The target is a bacterial acylphosphatase, with the sequence: MPAKKILYSGRVQGVGFRYSTKQIASGFEVTGSVKNLPDGRVELLACAQDAEELEAFLAAIDESSLGSLIKERETTAVTPPAGMRGFVIER

The starting antibody Fv, numbered sequentially along each chain, is: VH: QVQLVQSGAEVKKPGASVKVSCKASGYDFLFEFTHWVRQAPGQGLEWMGRIFPLVGIKKYAPRLQDRVTMTRDTSTSTVYMELSSLRSEDTAVYYCARLEKPEEGKKDVWGQGTTVTVSS VL: DVVMTQSPLSLPVTLGQPASISCKSSQSLVNFFGNTRLNWFQQRPGQSPRRLIYKGSNRDSGVPDRFSGSGSGTDFTLKISRVEAEDVGVYYCMQRNKLPYTFGQGTRLEIK

Folding the sequences together gives this model.
């Protein structure tokens, strides 16, 4: 099960980034979370049934209006958290 | 009020192309996949692909990948499916559909279907 | 591709009697999250398809409770507890677990 953690830097907090990310996620078969970090970045944790679905979701974020707000992204492959259901905004 | 309305029937010769339109209304078109499904006469359903209208990201069934193109026009809430190098076996009814999120109470929405006939 | 095999392909039924349609997949339809990625569709004569069942066993909004879905892994069943005249049509299972999405061949339900 492919899962990735992406750390987004830029004008990504206080601008509806998390809400818009969840809105995009609702169109895909993805599970995960998006939250603001204390250092000003946004953390996205995303998991999908296969890598093509996951990459399509991440590409949709980059190609949307959110893409202009992102200065830098750091992507790490991760193990899917146990018990994760749906796609949620975390604090 | 939620609906998908497709363009009219088409008759084509082998080797030509066809482009079918599908206009969405009554829902947030940009944020839901639109799927294309076809049905040859007397036969079952075949999934052709999908497009995410917000950004135009798409996936095609491998059998059709070399001949199908899906596009959208966000200003008119319309998606398009174009099939090139038509053959007689492409004779079918072509449907567009929204199939997402039934667990949130969203019913599936299908276009009325577009008959494409390929004959010499 | 995931192959979906339906049986029977033709199902004549007497009004008021039960009907049962089988669908088998070439691989498990349970995703990482434990959800069964199988839908059932009804296509009445001359109409577009309509979803009846999602996630193997959940009735879609507005679907009569005489329709039920069951099964696990690779073996699935759609049941109609008492067939009515309006149930005439072709029934398809569809997997949404792996791209490309694939349908069974269809089961034509007829009143005999």
């Amino acid at each position: 099960m492919p899962a990735k953690k992406i750390l987004y830097s830029g004008r990504v907090q206080g601008v509806g980034f998390r809400y818009s990310t969840k809105q995009i996620a609702s169109g895909f078969e993805v599970t995960g979370s998006v939250k603001n970090l204390p250092d000003g970045r946004v953390e996205l944790l995303a998991c999908a049934q296969d890598a093509e679905e996951l990459e399509a979701f991440l590409a949709a974020i980059d190609e949307s209006s959110l893409g202009s707000l992102i200065k830098e992204r750091e992507t790490t492959a991760v193990t899917p958290p146990a018990g994760m259901r749906g796609f949620v905004i975390e604090r | 009020q939620v609906q998908l309305v497709q363009s009219g029937a088409e008759v084509k010769k082998p080797g030509a192309s066809v482009k079918v339109s599908c206009k969405a209304s009554g829902y947030d078109f940009l944020f839901e996949f639109t799927h294309w499904v076809r049905q040859a006469p007397g036969q079952g359903l075949e999934w052709m692909g999908r497009i995410f209208p917000l950004v135009g990201i798409k996936k095609y069934a491998p059998r059709l990948q070399d001949r199908v193109t899906m596009t959208r026009d966000t200003s008119t809430s319309t998606v398009y499916m174009e099939l090139s190098s038509l053959r007689s076996e492409d004779t079918a009814v072509y449907y567009c559909a929204r199939l997402e999120k039934p667990e949130e109470g969203k019913k599936d929405v299908w276009g009325q279907g577009t008959t494409v006939t390929v004959s010499s | 591709d995931v192959v979906m095999t339906q049986s029977p392909l033709s199902l004549p039924v007497t009004l008021g009697q039960p009907a049962s349609i089988s669908c088998k997949s070439s691989q498990s339809l349970v995703n990482f999250f434990g959800n069964t990625r199988l839908n059932w569709f009804q296509q009445r004569p001359g109409q577009s398809p309509r979803r009846l069942i999602y996630k193997g066993s959940n009735r879609d909004s507005g679907v009569p409770d005489r329709f039920s879905g069951s099964g696990s892994g690779t073996d699935f069943t759609l049941k109609i507890s008492r067939v009515e005249a309006e149930d005439v049509g072709v029934y398809y299972c569809m997997q949404r677990n792996k791209l490309p999405y694939t349908f069974g061949q269809g089961t034509r339900l007829e009143i005999k």

All structures and binding outcomes described here are computed predictions, not measurements.

## Variant 1

The predicted binding call for heavy-chain R50N + light-chain F32I is a large loss. In the starting design, heavy-chain R50 forms a salt bridge with target E53, and light-chain F32 rests against target M1, C47 and P80. The variant cannot be placed reliably on the target, and the two effects cannot be separated. The start remains the working design.

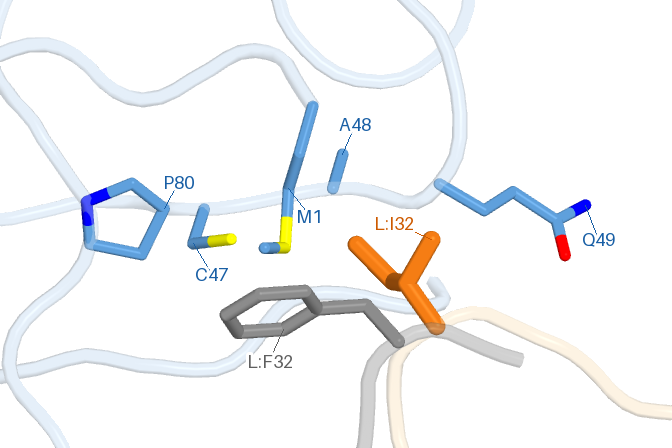
Light-chain F32I beside target M1, C47, Q49 and P80, with the old side chain gray, the new one orange and target residues blue. These views use one predicted model apiece and draw its polar contacts as dashes; a bond that most other predictions lack is treated as absent in the text.

## Variant 2

Were the binder to take on light-chain F33Y+N35D, the expected result would be improved binding. Light-chain F33 lies against target T31 and C47. Tyrosine gives up C47 but keeps T31, adding a hydrogen bond to it and a backbone hydrogen bond to target R85. Light-chain N35 has no stable partner, whereas aspartate grazes target R85. The added hydroxyl and the complementary charge may both help, though neither is isolated here. Both are carried forward.

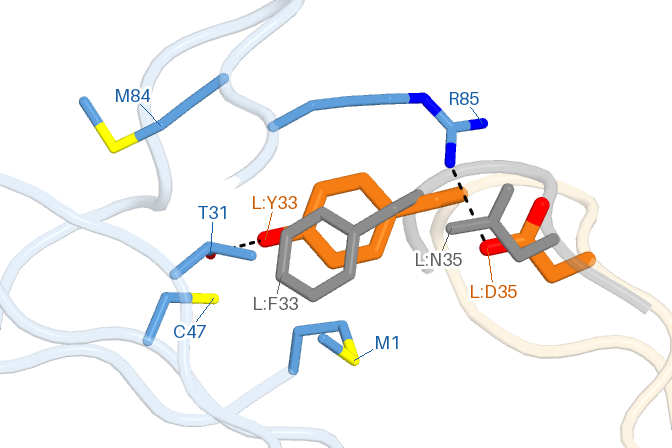
Light-chain F33Y+N35D with target M1, T31, C47, M84 and R85.

## Variant 3

With light-chain N97L, the binder is predicted to rank above the working design. Asparagine only brushes target Q49, while leucine packs against it, plausibly because a nonpolar side chain suits the methylene groups of glutamine. Although heavy-chain F52 loses contact with target G27, the substitution joins the working design.

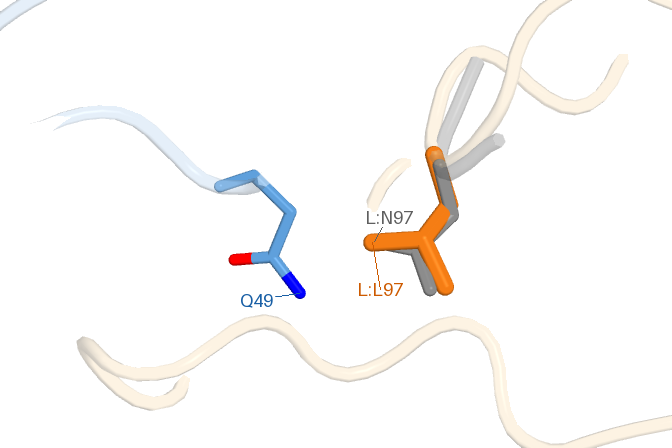
Light-chain N97L beside target Q49.

## Variant 4

Taken on its own, heavy-chain F31L appears to strongly disfavor predicted binding. Phenylalanine covers Q23 and I24 on a target helix, whereas leucine only skims target I24 and G27. Hydrophobicity alone seems insufficient here without the reach and broad face of the ring, and F31 stays.

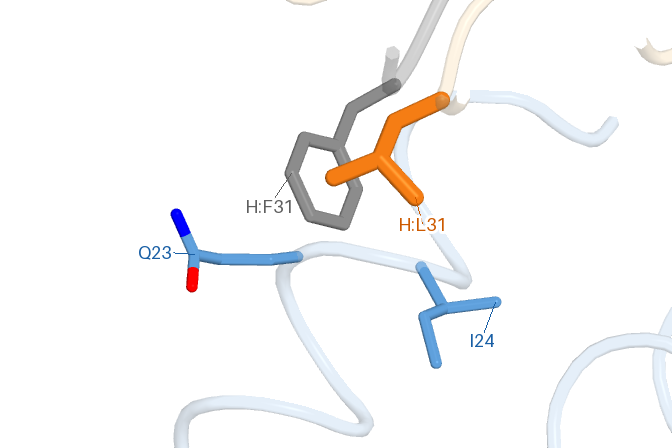
Heavy-chain F31L with target Q23 and I24.

## Variant 5

The computed binding call for heavy-chain K59L is a loss. Lysine lies along target E52 and forms a salt bridge with it; the shorter, uncharged leucine scarcely reaches target E52 and E53. Heavy-chain K101 also loses a hydrogen bond to the backbone of target F28. The missing charge pair is a likely cause, and lysine is retained.

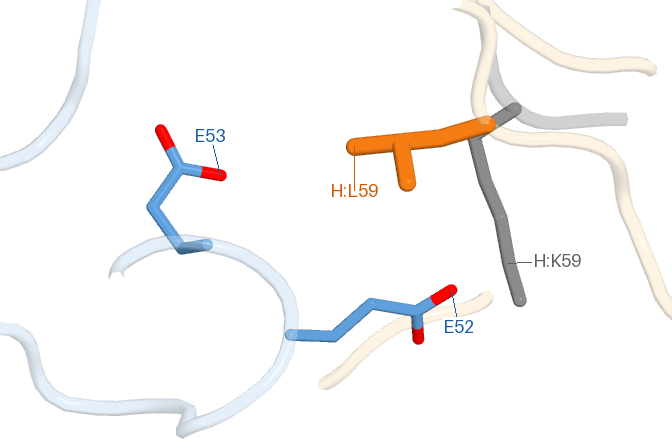
Heavy-chain K59L with target E52 and E53.

## Variant 6

Were the binder to adopt heavy-chain E32R, modelled binding would improve. Glutamate makes no lasting contact, but arginine hydrogen-bonds to target S26, and heavy-chain K101 gains packing against target E29. The benefit may come from supplying a hydrogen-bond donor, from removing a negative charge near an acidic surface, or both. E32R is carried forward.

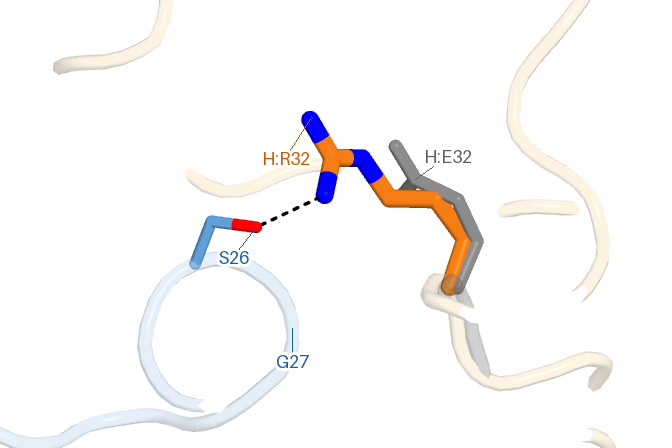
Heavy-chain E32R with target S26 and G27.

## Variant 7

With light-chain N31D, the binder is expected to rank alongside the working design. Amide and carboxylate alike make only glancing contact with target Q49, suggesting a peripheral position. Light-chain Y33 gains packing and a hydrogen bond at target M84 without evident benefit, and the substitution is not kept.

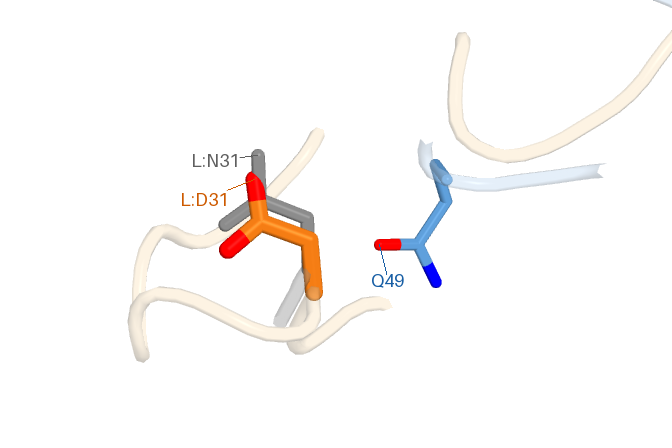
Light-chain N31D beside target Q49.

## Variant 8

On its own, heavy-chain V55Q is predicted to disfavor binding sharply. Valine fits against target A60, E63 and S64; glutamine keeps the first two but loses S64. A compact nonpolar side chain may suit this helix end best, although so modest a contact change does not fully explain the loss. Valine stays.

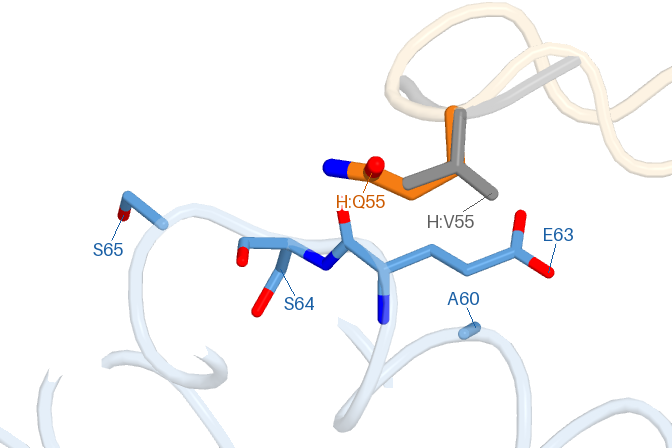
Heavy-chain V55Q with target A60, E63, S64 and S65.

## Variant 9

The predicted call for heavy-chain F52N + light-chain Y33F is a large loss of binding. Heavy-chain F52 spans target I24, F28 and A60, linking two helices. Asparagine retains only F28 and adds a hydrogen bond to the backbone of target G27. At light-chain position 33, phenylalanine still packs broadly but lacks the hydrogen bonds to target T31 and R85. Heavy-chain R32 and I57 also lose contacts. Either substitution could be responsible, and neither is kept.

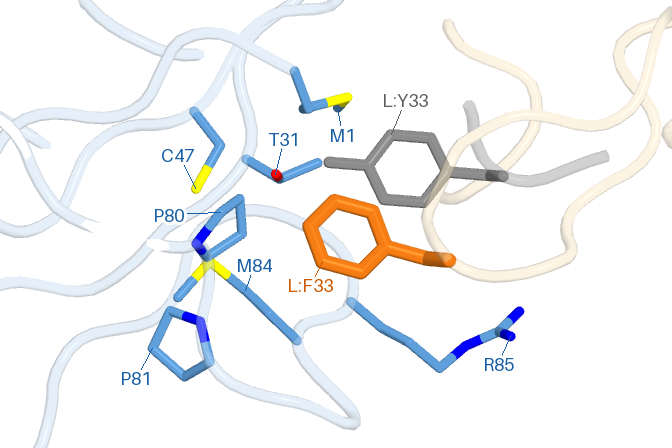
Light-chain Y33F with target M1, T31, C47, P80, M84 and R85.

## Variant 10

Were the binder to take on heavy-chain R32Q, predicted binding would be essentially unchanged. Glutamine preserves the hydrogen bond to target S26, which suggests that this position does not require a positive charge. The working design keeps arginine.

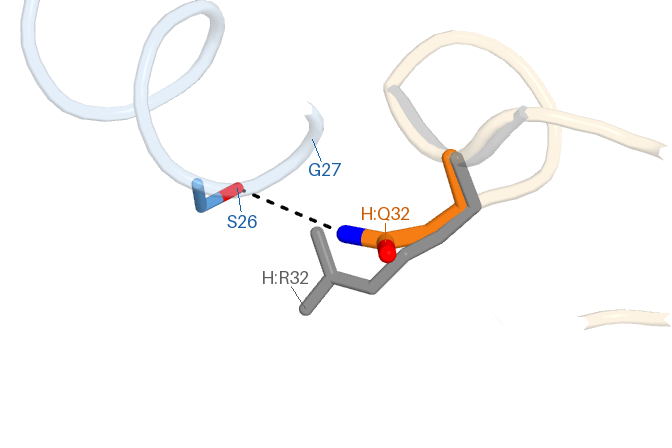
Heavy-chain R32Q with target S26 and G27.

## Variant 11

With heavy-chain R32L+V55N, the binder is modelled to rank far below the working design. Leucine cannot reproduce the side-chain hydrogen bond to target S26. Asparagine hydrogen-bonds to target E63 but surrenders valine's contacts with target A60 and S64. Nearby packing rearranges, with heavy-chain F52 and L54 both leaving target I24. The new contacts apparently fail to compensate, and the pair is set aside.

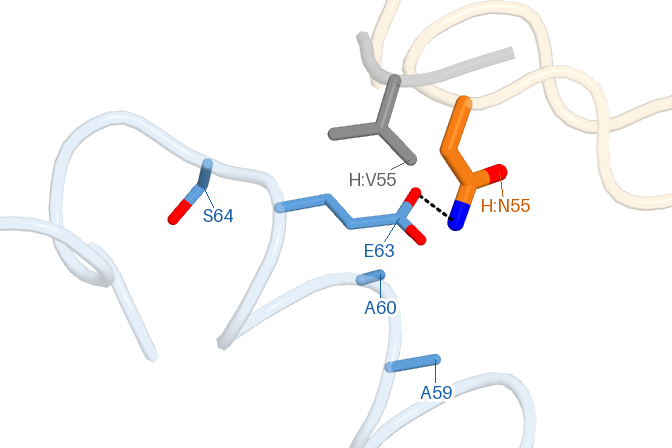
Heavy-chain V55N with target A59, A60, E63 and S64.

## Variant 12

Taken alone, heavy-chain R32K appears binding-neutral in the prediction. Lysine hydrogen-bonds to target S26 as arginine and glutamine do, supporting the inference that a long, flexible donor suffices. Arginine remains in place.

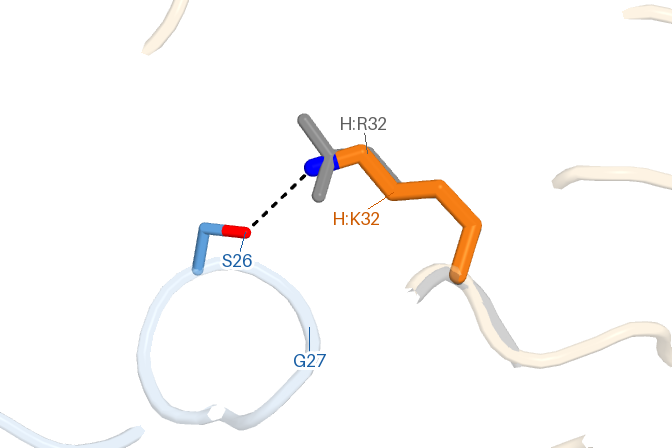
Heavy-chain R32K with target S26 and G27.

## Variant 13

The computed binding call for light-chain D35E is no appreciable change. In the working design, light-chain D35 now forms a salt bridge with target R85, and glutamate maintains it. The flexible arginine presumably accommodates the extra methylene. Aspartate is retained.

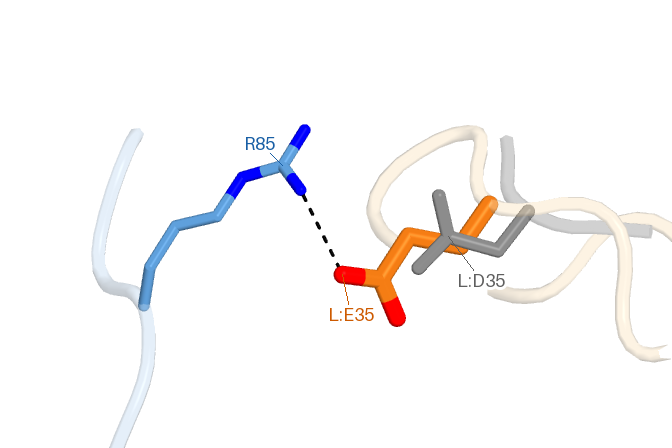
Light-chain D35E beside target R85.

## Variant 14

Were the binder to acquire heavy-chain R32K+F33D, the expected result would be a large loss of binding. Heavy-chain F33 covers target G27 and F28, whereas aspartate reaches only G27, and the neighboring hydrogen bond to target S26 fades to a slight touch. Since R32K alone is neutral, F33D is the probable cause, placing a carboxylate at a nonpolar patch. Neither is adopted.

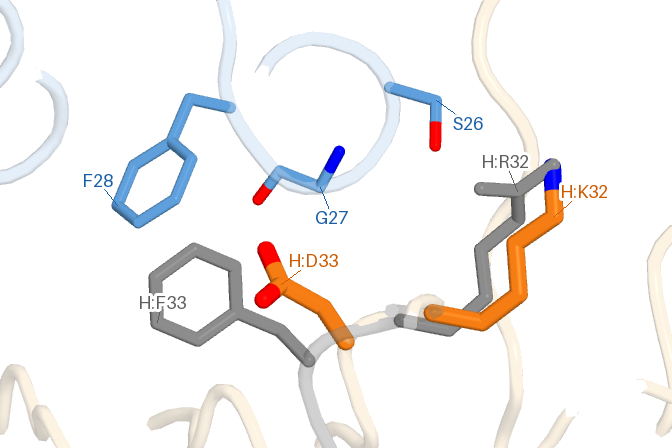
Heavy-chain R32K+F33D with target S26, G27 and F28.

## Variant 15

With heavy-chain V55Y + light-chain L97D, the binder is predicted to rank far below the working design. The valine contacts target A60, E63 and S64, and the leucine target Q49, but the variant yields no dependable arrangement for comparison. Tyrosine may crowd the helix, or aspartate may forfeit nonpolar packing. The working design is unchanged.

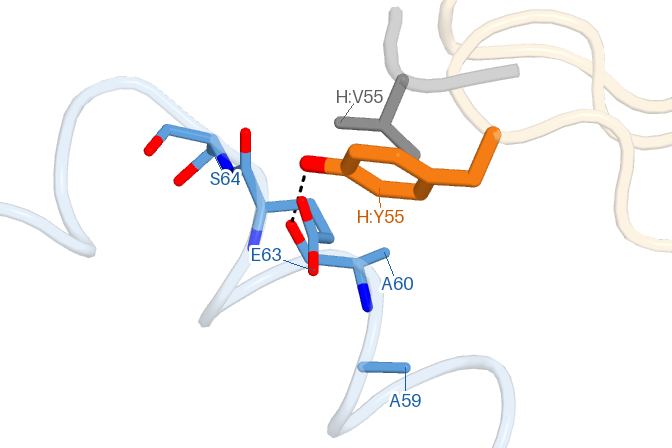
Heavy-chain V55Y with target A59, A60, E63 and S64.

## Variant 16

By itself, heavy-chain F31Q appears to strongly disfavor modelled binding. Glutamine keeps the ring's contact with target I24 but not Q23, while heavy-chain F52 and L54 both disengage from target I24. Together with the leucine result, this suggests that the aromatic ring anchors the binder on this helix. Phenylalanine is retained.

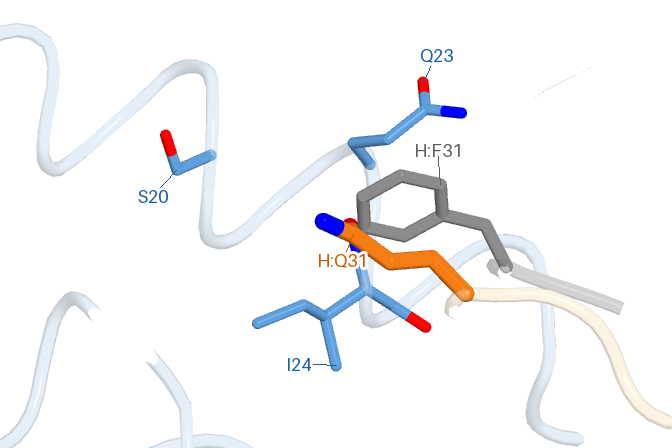
Heavy-chain F31Q with target S20, Q23 and I24.

## Variant 17

The predicted binding call for heavy-chain L54G is a loss. Leucine rests on target I24, whereas glycine makes no persistent contact, and heavy-chain F52 also loses target A60. Removing the side chain probably thins the hydrophobic cluster and may loosen the loop. Leucine stays.

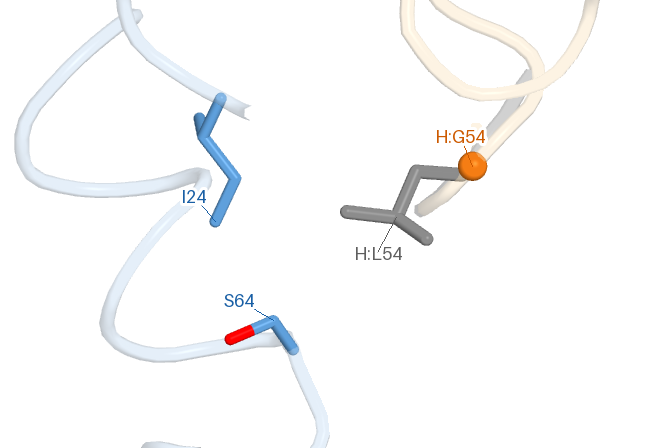
Heavy-chain L54G with target I24 and S64.

## The resulting design

The best design is variant 6, which carries heavy-chain E32R and light-chain F33Y+N35D+N97L. Its predicted binding ranks far above that of the start, and its interface is modelled with confidence.

Its sequence is: VH: QVQLVQSGAEVKKPGASVKVSCKASGYDFLFRFTHWVRQAPGQGLEWMGRIFPLVGIKKYAPRLQDRVTMTRDTSTSTVYMELSSLRSEDTAVYYCARLEKPEEGKKDVWGQGTTVTVSS VL: DVVMTQSPLSLPVTLGQPASISCKSSQSLVNFYGDTRLNWFQQRPGQSPRRLIYKGSNRDSGVPDRFSGSGSGTDFTLKISRVEAEDVGVYYCMQRLKLPYTFGQGTRLEIK

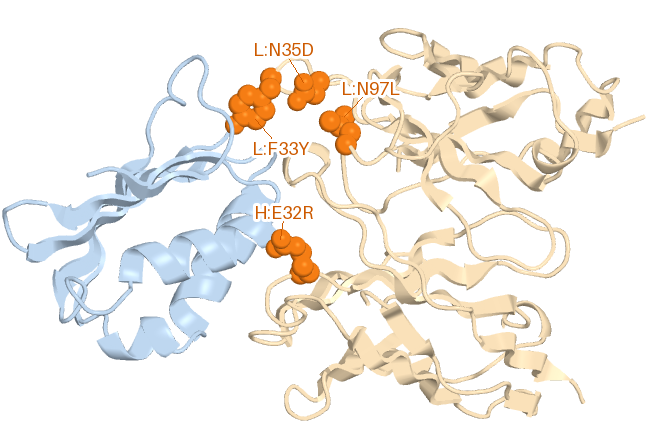
The whole final complex, with the target pale blue, the binder pale orange and side chains that differ from the start as orange spheres.

The predictions favor a hydrophobic heavy-chain core over target I24, G27, F28 and A60, with aromatic rings at heavy-chain positions 31, 33 and 52, leucine at 54 and compact valine at 55. Single substitutions support positions 31, 54 and 55, while the evidence for 33 and 52 comes from pairs.

Around this core, they favor a hydrogen-bond donor at heavy-chain 32 for target S26, whether arginine, lysine or glutamine, and lysine at heavy-chain 59 for target E52. The preferred light chain has leucine at 97 against target Q49, and tyrosine at 33 together with either acidic residue at 35, facing target T31 and R85. Salt bridges from heavy-chain R50 to target E53, and from light-chain R37 and R96 to target E29, persist but are not tested individually.

The predictions argue against shrinking the core side chains, making them polar or removing the charge opposite target E52. In these variants, a new hydrogen bond does not make up for lost core packing.